Mutating a minibinder against SsgB

The target is the sporulation-specific cell division protein SsgB from Nocardioides.

Target sequence: MTQQPVPQQPMSQALSQELTLHCLDGRGRSLELAASFGYDPRDPYAVWITFPNPAGDVRWAMSRSTLRRGMTDPAGQGDLQAWPSIDEDGRAVVVLEFHSPDGRLVAQAHTDAVHQFLTRSLALVPAGTESDHLDLDGLVAALLGSAAQ

Starting binder sequence: REYIKIIIEFLEELLKELDDDDLDDEELAKILKRFFKKIKKRLDDEDYAEFLFLLRIHYRRFSKNGRRHEGLSSAQFVKDFLREFIEFLERQL

Modelled complex:
């Protein structure tokens, strides 16, 4: 019987889902932007939103619980907020508002797409079990090991 | 809001624990692990999630700014970060 090689590192279970966002520029014009929503069980509390860009991808982080709450009620504070709304066609959307020193971005994602992404993330790490997947030793090591520059 | 004040209280207590000049990395790790376990018991799941999210985002910014310099101990680097993070949290009140 031949033994299979043991993996040198744990396999990643990261989730990625492409979504189209509808953004308003500073003049109220609507733009469609491709975006990628990401979830990594090793960072179980965060959702990553990546915008492709020829000069380099732009990434934003949001609390998963804030995004979940934003599906039904205004949620979030500081740099990232989310709330439910209706688009021009009467279709349910989640509005995402991002603040940075470079400006403000307001984007809409269709609720069914965000719901699908969140459902997939919850299948990987159910709500209330995030602490079981958090690498606390890794977090502490990162806090101490960042001196290695 | 209310959880922010709780977080600030816990972070200030952590700063006091880190004032020992003789802490090595193993002792620092134990103090930090104990801190995370204690604050988790005080916050509900959503507040703890928000705390960890804010902590990690701000730590990434702090580390990216290259403030870790030659001669700076791990304890001093962590304390410098915690002070900056407390200032951020105080602005949210």
């Amino acid at each position: 019987m031949t033994q299979q090689p043991v993996p040198q590192q744990p396999m990643s279970q990261a989730l990625s889902q492409e979504l189209t966002l509808h953004c308003l520029d500073g003049r109220g014009r609507s733009l469609e932007l491709a975006a990628s929503f990401g979830y990594d069980p090793r960072d179980p509390y965060a959702v990553w939103i990546t915008f492709p860009n020829p000069a380099g991808d732009v990434r934003w982080a949001m609390s998963r619980s804030t995004l979940r709450r934003g599906m039904t009620d205004p949620a979030g504070q500081g740099d990232l907020q989310a709330w439910p709304s209706i688009d021009e066609d009467g279709r349910a959307v989640v509005v995402l508002e991002f603040h940075s020193p470079d400006g403000r971005l307001v984007a809409q994602a269709h609720t069914d797409a965000v719901h699908q992404f969140l459902t997939r993330s919850l299948a990987l790490v159910p709500a209330g079990t995030e602490s079981d997947h958090l690498d606390l030793d890794g977090l502490v090591a990162a806090l101490l090991g960042s001196a290695a520059q | 809001r209310e959880y922010i004040k709780i977080i600030i209280e816990f972070l200030e207590e952590l700063l006091k624990e880190l004032d020992d000049d003789d802490l090595d990395d193993e002792e620092l790790a134990k103090i930090l692990k104990r801190f995370f376990k204690k604050i988790k018991k005080r916050l509900d799941d959503e507040d703890y999630a928000e705390f960890l999210f804010l902590l990690r985002i701000h730590y990434r910014r702090f580390s990216k700014n290259g403030r870790r310099h030659e001669g700076l101990s791990s304890a001093q680097f962590v304390k410098d970060f915690l002070r900056e993070f407390i200032e951020f949290l105080e602005r949210q009140l």

All structures here are predicted, and every verdict on binding is computed from them rather than measured.

Variant 1. S63A, in the binder's third helix, leaves predicted binding about the same. The serine only grazes target S146, and the alanine has no lasting contact with the target. Binder R56 also stops packing against target D43, at no apparent cost. A hydroxyl with no firm partner seems to contribute little, and the starting design remains the running best.

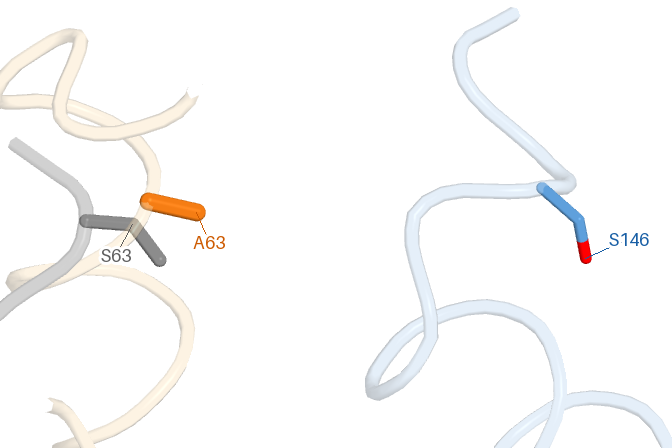
Binder mutation S63A near target S146, with the old side chain in gray, the new one in orange and target residues in blue. Only one of the repeated predictions is pictured each time, with dashes for its possible hydrogen bonds; a bond that most other predictions lack is treated as absent in the text.

Variant 2. D45Q, at the start of the third helix, gives a better predicted binder. The aspartate hardly reaches target G128, whereas the longer, neutral glutamine packs against it. Glycine leaves its backbone exposed, and an uncharged side chain may settle there more easily than a carboxylate, which is costly to strip of water. Elsewhere, binder F53 gains contact with target A46, while binder K40, Y48 and R56 lose their packing on target S131, Y45 and D43, respectively. D45Q is carried forward.

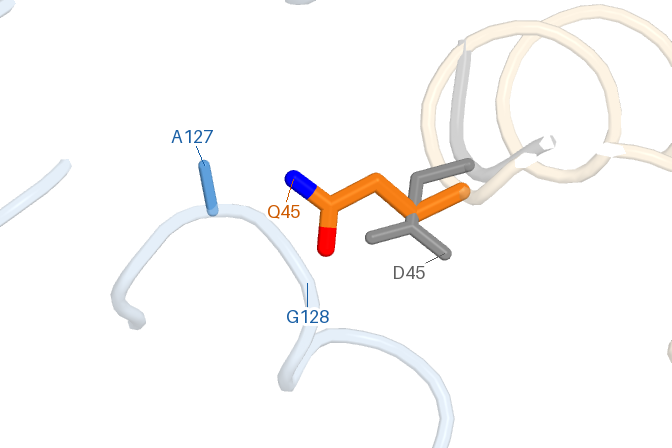
Binder mutation D45Q beside target A127 and G128.

Variant 3. Y59F in the third helix and L72Q in the following loop together yield a better predicted binder. Binder Y59 packs against target A142 and L143 and hydrogen-bonds to their backbone. Phenylalanine gives up that bonding but keeps the packing and also lies against target S146, which suggests that the ring matters more than the hydroxyl. Binder R68 loses its hydrogen bond to the backbone of target L144. Neither residue at binder position 72 makes steady contact, but the mutations are not tested apart, so they share the credit and both enter the running best.

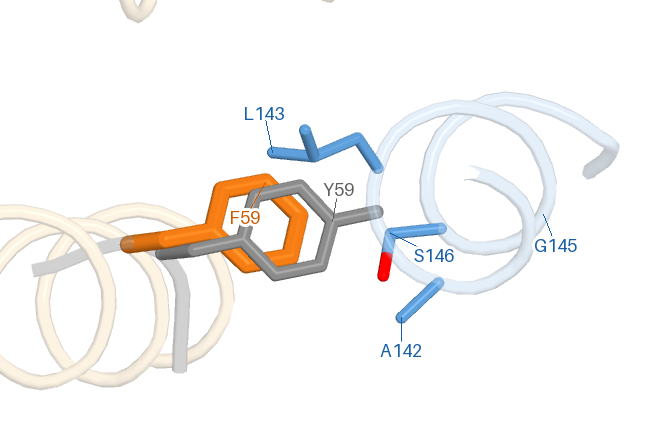
Binder mutation Y59F with target A142, L143, G145 and S146.

Variant 4. With K33R in the second helix, the design becomes a poorer predicted binder. The lysine both packs against target D137 and forms a salt bridge with it, while the arginine keeps only the bridge. The lost packing may matter, but the contacts do not fully explain the result, since binder S74 gains a hydrogen bond to the backbone of target L144 and binder F77 gains contact with target G145. The running best keeps K33.

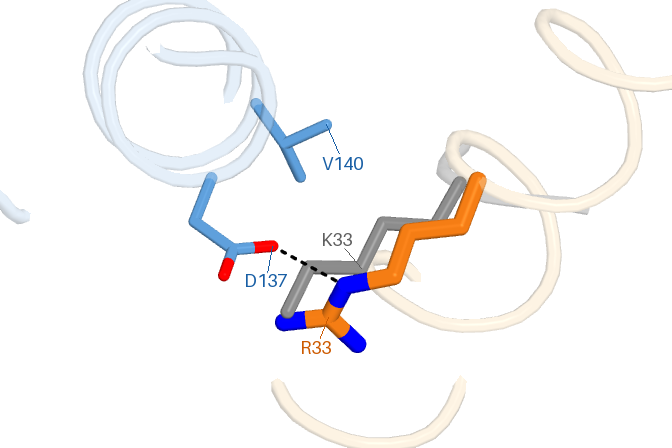
Binder mutation K33R near target D137 and V140.

Variant 5. F36L, also in the second helix, makes a far poorer predicted binder. The phenylalanine spreads across a hydrophobic patch formed by target L136, L139, V140 and L143, but the leucine reaches only L136. Although both side chains are nonpolar, the smaller one apparently cannot cover the surface that the broad, flat ring does. F36 stays.

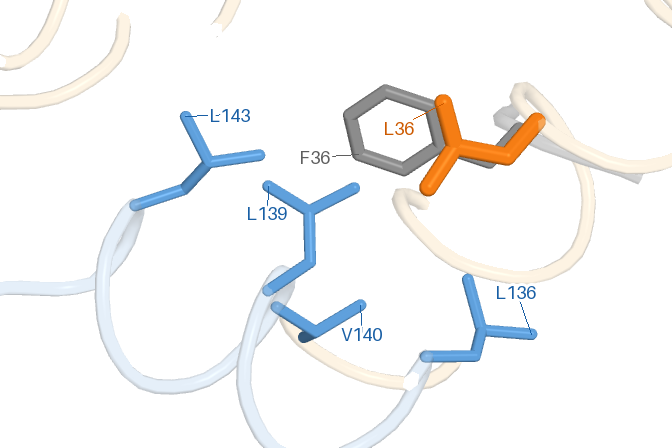
Binder mutation F36L against target L136, L139, V140 and L143.

Variant 6. S73M, in the loop before the fourth helix, is a poorer predicted binder. Neither side chain engages the target steadily, so the contacts offer no explanation. Serine often stabilizes the beginning of a helix, a role methionine fills badly, but that is only a possibility here. The mutation is dropped.

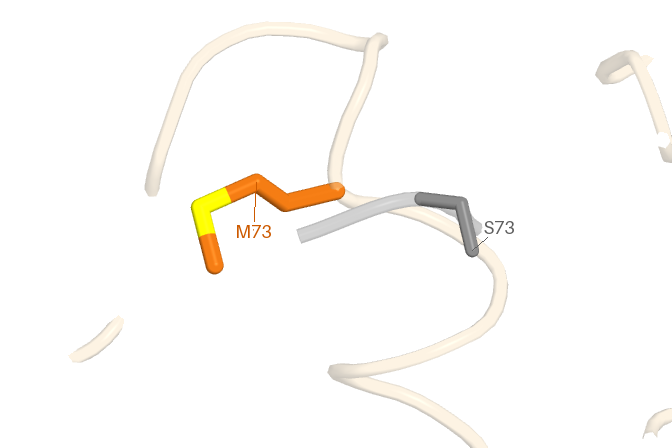
Binder mutation S73M, with no target residue close enough to be drawn.

Variant 7. L52T, in the third helix, produces a far poorer predicted binder. Both side chains pack against target Y45, and the variant even adds packing between binder K33 and target V140 and between binder R56 and target L139. The contacts alone therefore do not account for the drop. Threonine is shorter, more polar and less suited to a helix than leucine, so it may cover the aromatic ring less well or unsettle the helix. The running best is unchanged.

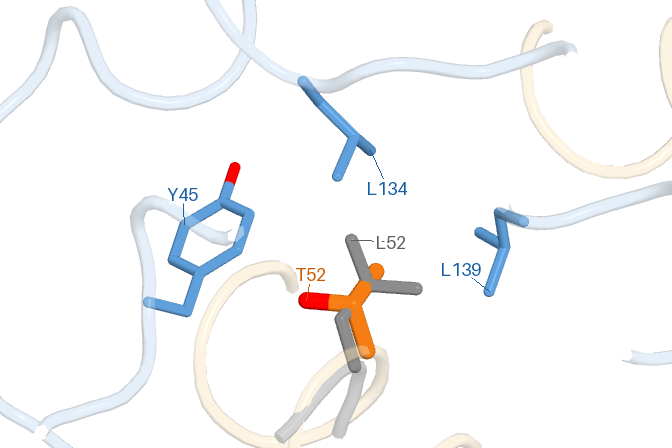
Binder mutation L52T near target Y45, L134 and L139.

Variant 8. Combining F36W in the second helix with E50Q, L54A and I57T in the third gives a poorer predicted binder. Binder W36 still lies against target L136, L139 and L143 but misses V140. Binder Q50 keeps hydrogen bonds to target S63 and T66 and adds one to S65, yet loses the glutamate's bond to the T66 backbone and, being neutral, its salt bridge with target R69. Binder A54 gives up a marginal contact with target Q77, and binder T57 only brushes target A61, where isoleucine packs against it. Binder S74 gains a hydrogen bond to the backbone of target L144. Reduced nonpolar packing and the missing charge pair are both plausible causes, but no single mutation can be blamed, and none is kept.

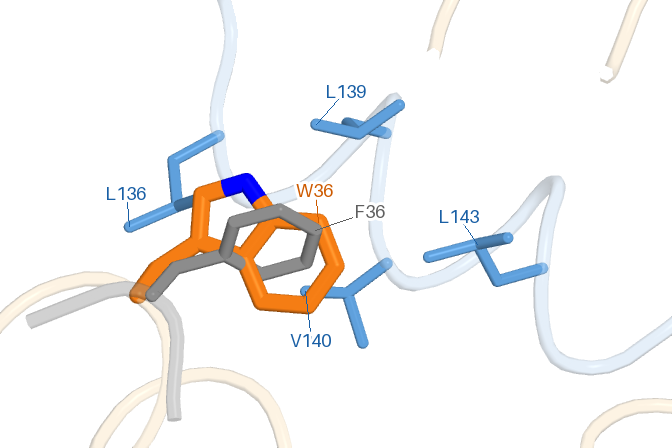
Binder mutation F36W against target L136, L139, V140 and L143.

Variant 9. R68K, in the loop after the third helix, results in a better predicted binder. The arginine has no steady partner in the running best, and the lysine makes only light contact with target G145. The clearer changes lie in the binder's fourth helix, where S74 now packs against target L144 and hydrogen-bonds to its backbone, and F77 packs against target L143. The slimmer lysine may let this part of the binder sit closer to the end of the target helix. R68K joins the running best.

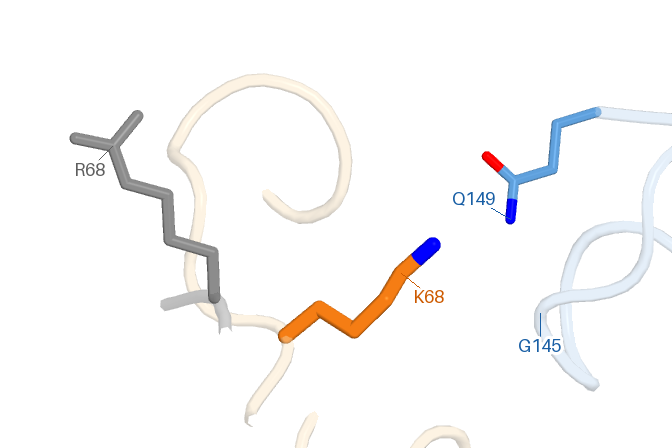
Binder mutation R68K near target G145 and Q149.

Variant 10. S63A, now applied to the updated running best, again makes no appreciable difference to predicted binding. This time neither serine nor alanine holds any contact with the target. The same result in two backgrounds suggests that either small side chain will do at this binder position, and S63 is retained.

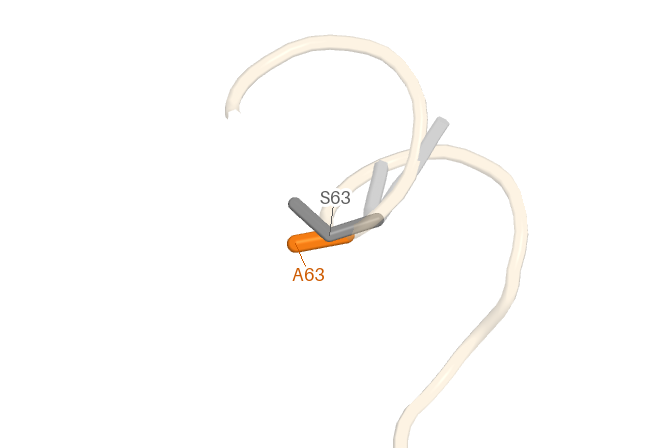
Binder mutation S63A, with no target residue within drawing range.

Variant 11. R60N and K64H, both in the third helix, make the design a far poorer predicted binder. Binder R60 forms a salt bridge with target D43, which the short, neutral asparagine cannot replace. Binder position 64 has no steady contact before or after. The fourth helix also loses packing, of binder F77 on target L143 and L144 and of binder V78 on L143. The broken bridge is a likely contributor, although the pair of mutations does not isolate it. Both are discarded.

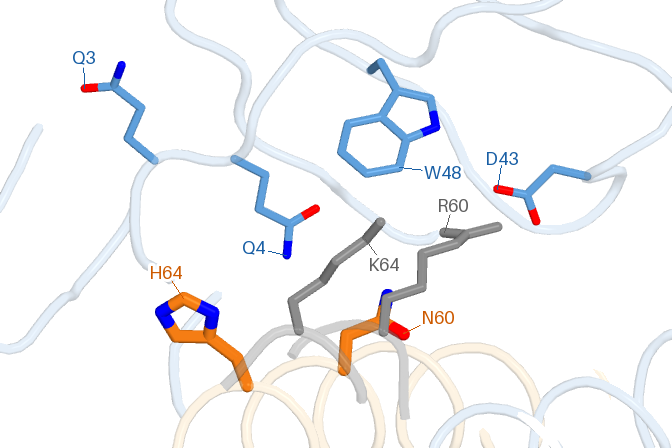
Binder mutations R60N and K64H, with target Q3, Q4, D43 and W48.

Variant 12. A better predicted binder comes from pairing E46D with R56I in the third helix. Binder E46 forms a salt bridge with target R69, while the shorter D46 pairs with target R68, and binder D47 takes over R69. Binder R56 bridges to target D43 and packs against L134, and isoleucine trades both contacts for packing on target L139. Binder Q92 also gains a hydrogen bond to the backbone of target G78. Extending the nonpolar contact may be worth more than the old bridge, particularly with binder R60 still available to target D43, but the rearranged acidic contacts could also be responsible. Both mutations are carried forward.

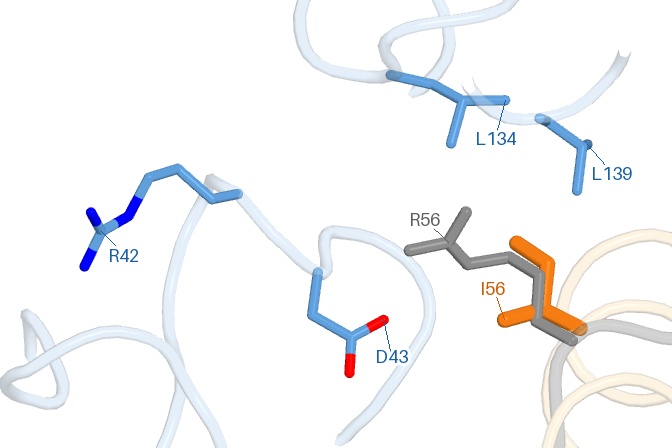
Binder mutation R56I among target R42, D43, L134 and L139.

Variant 13. K33R in the second helix, together with L52M, I57M and R61K in the third, gives a better predicted binder. Binder R33 preserves the salt bridge with target D137, and binder M52 preserves the packing on target Y45. Binder M57 reaches target W48, whereas the isoleucine only skims A61. Binder K61 sheds the arginine's faint contacts with target T2 and Q4. Elsewhere, binder Y3 gains a hydrogen bond to target Q77, and binder D47 loses its bridge to target R69. Flexible methionine fits well against aromatic rings, making the W48 contact a plausible but unproven source of the gain. K33R alone is unfavorable in variant 4, so it may simply be carried along by the others. All four enter the running best.

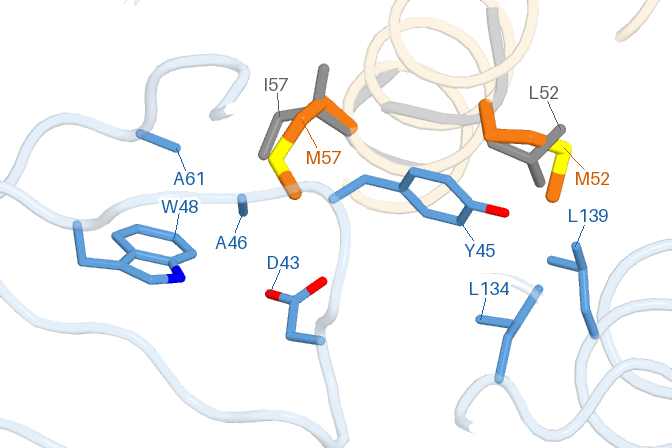
Binder mutations I57M and L52M, with nearby target residues including Y45, W48 and A61.

Variant 14. D46S, in the third helix, is neither a better nor a poorer predicted binder. In the current running best, the aspartate has only glancing contact with target S65 and R68, and its earlier salt bridge is no longer seen. With serine, this position makes a backbone hydrogen bond to target S65. The charge here appears dispensable in this background, but nothing is gained, so D46 stays.

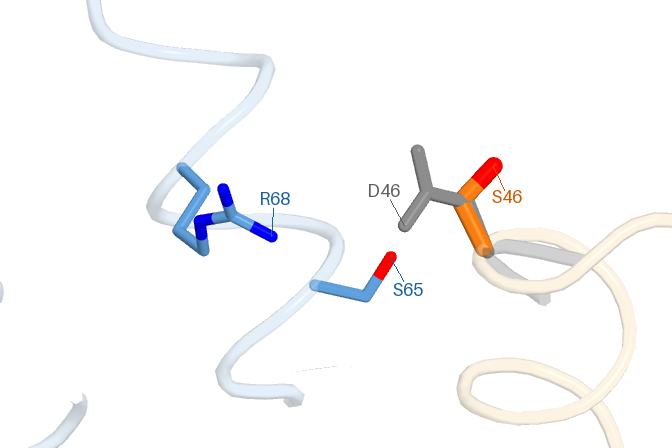
Binder mutation D46S beside target S65 and R68.

Variant 15. H58Q in the third helix and S74G in the fourth leave predicted binding essentially level. Neither residue at binder position 58 has a steady target contact. Binder S74 packs against target L144 and hydrogen-bonds to its backbone, while glycine keeps only a slight touch. The hydrogen bond from binder Y3 to target Q77 disappears as well. Unless H58Q compensates in some unseen way, these bonds seem to matter little. Neither mutation is adopted.

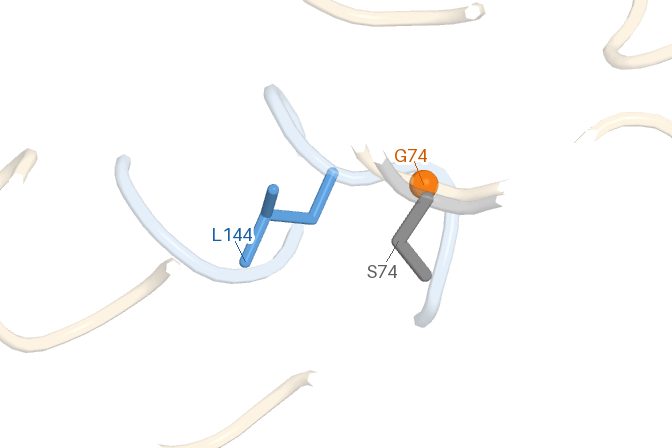
Binder mutation S74G next to target L144.

Variant 16. L28I in the second helix, F53Y and R60W in the third, and V78I in the fourth add up to a far poorer predicted binder. Binder I28 keeps the contact with target L144, and binder I78 keeps those with L143 and L144. Binder Y53 retains the phenylalanine's packing on target Y45, A46, A61, M62 and S63, and adds hydrogen bonds to the backbone of A61 and M62. Binder W60 abandons the salt bridge with target D43 and rests on target Q4 and P5. Binder L32 shifts from target L144 to L143, and binder F36 loses target V140, while binder D25 and Q92 pick up target L144 and Q77, respectively. As in variant 11, a large drop accompanies the loss of R60, which points to its bridge without proving the case. The variant is set aside.

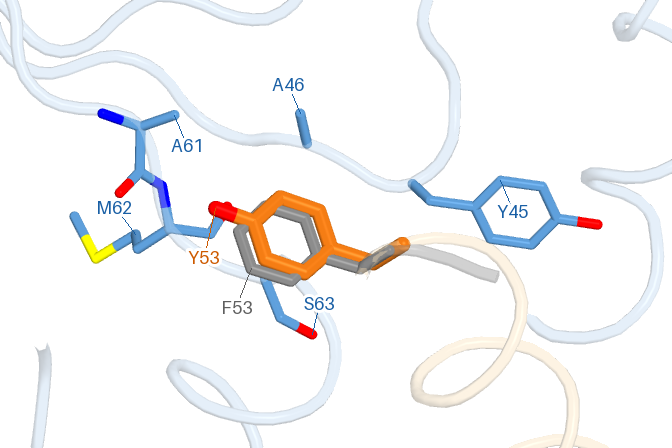
Binder mutation F53Y against target Y45, A46, A61, M62 and S63.

The best design overall is variant 13, a far better predicted binder than the start, with a confidently modelled interface. It carries K33R, D45Q, E46D, L52M, R56I, I57M, Y59F, R61K, R68K and L72Q.

Final binder sequence: REYIKIIIEFLEELLKELDDDDLDDEELAKILRRFFKKIKKRLDQDDYAEFMFLLIMHFRKFSKNGRKHEGQSSAQFVKDFLREFIEFLERQL

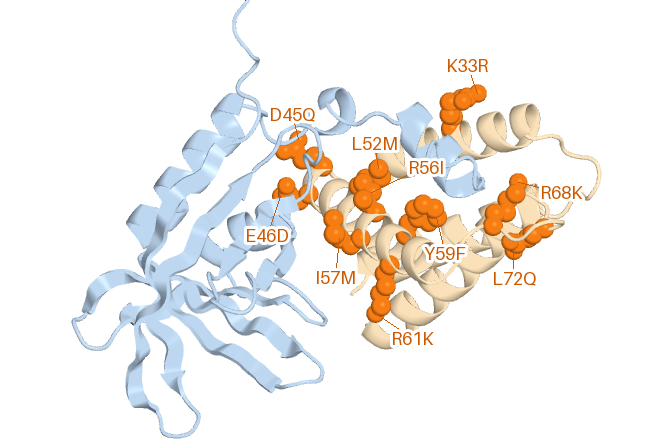
The final complex, with the target in pale blue, the binder in pale orange and side chains that differ from the start as orange spheres.

The predictions favor a binder that covers two largely nonpolar surfaces of SsgB. The first runs from target L136 to L144 and is met by binder L28, L32, F36, I56, F59, F77, V78 and F81. Phenylalanine is preferred at binder position 36, and position 59 does well without a hydroxyl. The second includes target Y45, A46, W48 and A61, and is met by binder A49, M52, F53 and M57, with a long nonpolar side chain, leucine or methionine, favored at position 52.

Around these surfaces, the favored designs keep a positive charge at binder position 60 for target D43, another at 33 for target D137, and glutamate at 50 for target S63, T66 and R69, though no variant tests the removal of any of these charges alone. Single mutations support neutral glutamine at binder position 45, against target G128, and lysine at 68, near target G145. Binder positions 46, 63 and probably 74 tolerate the small replacements tried. The predictions argue against shrinking F36, placing threonine at 52 or methionine at 73, and most likely against replacing R60, and they give no reason to add hydrogen bonds at the expense of packing or charge pairing.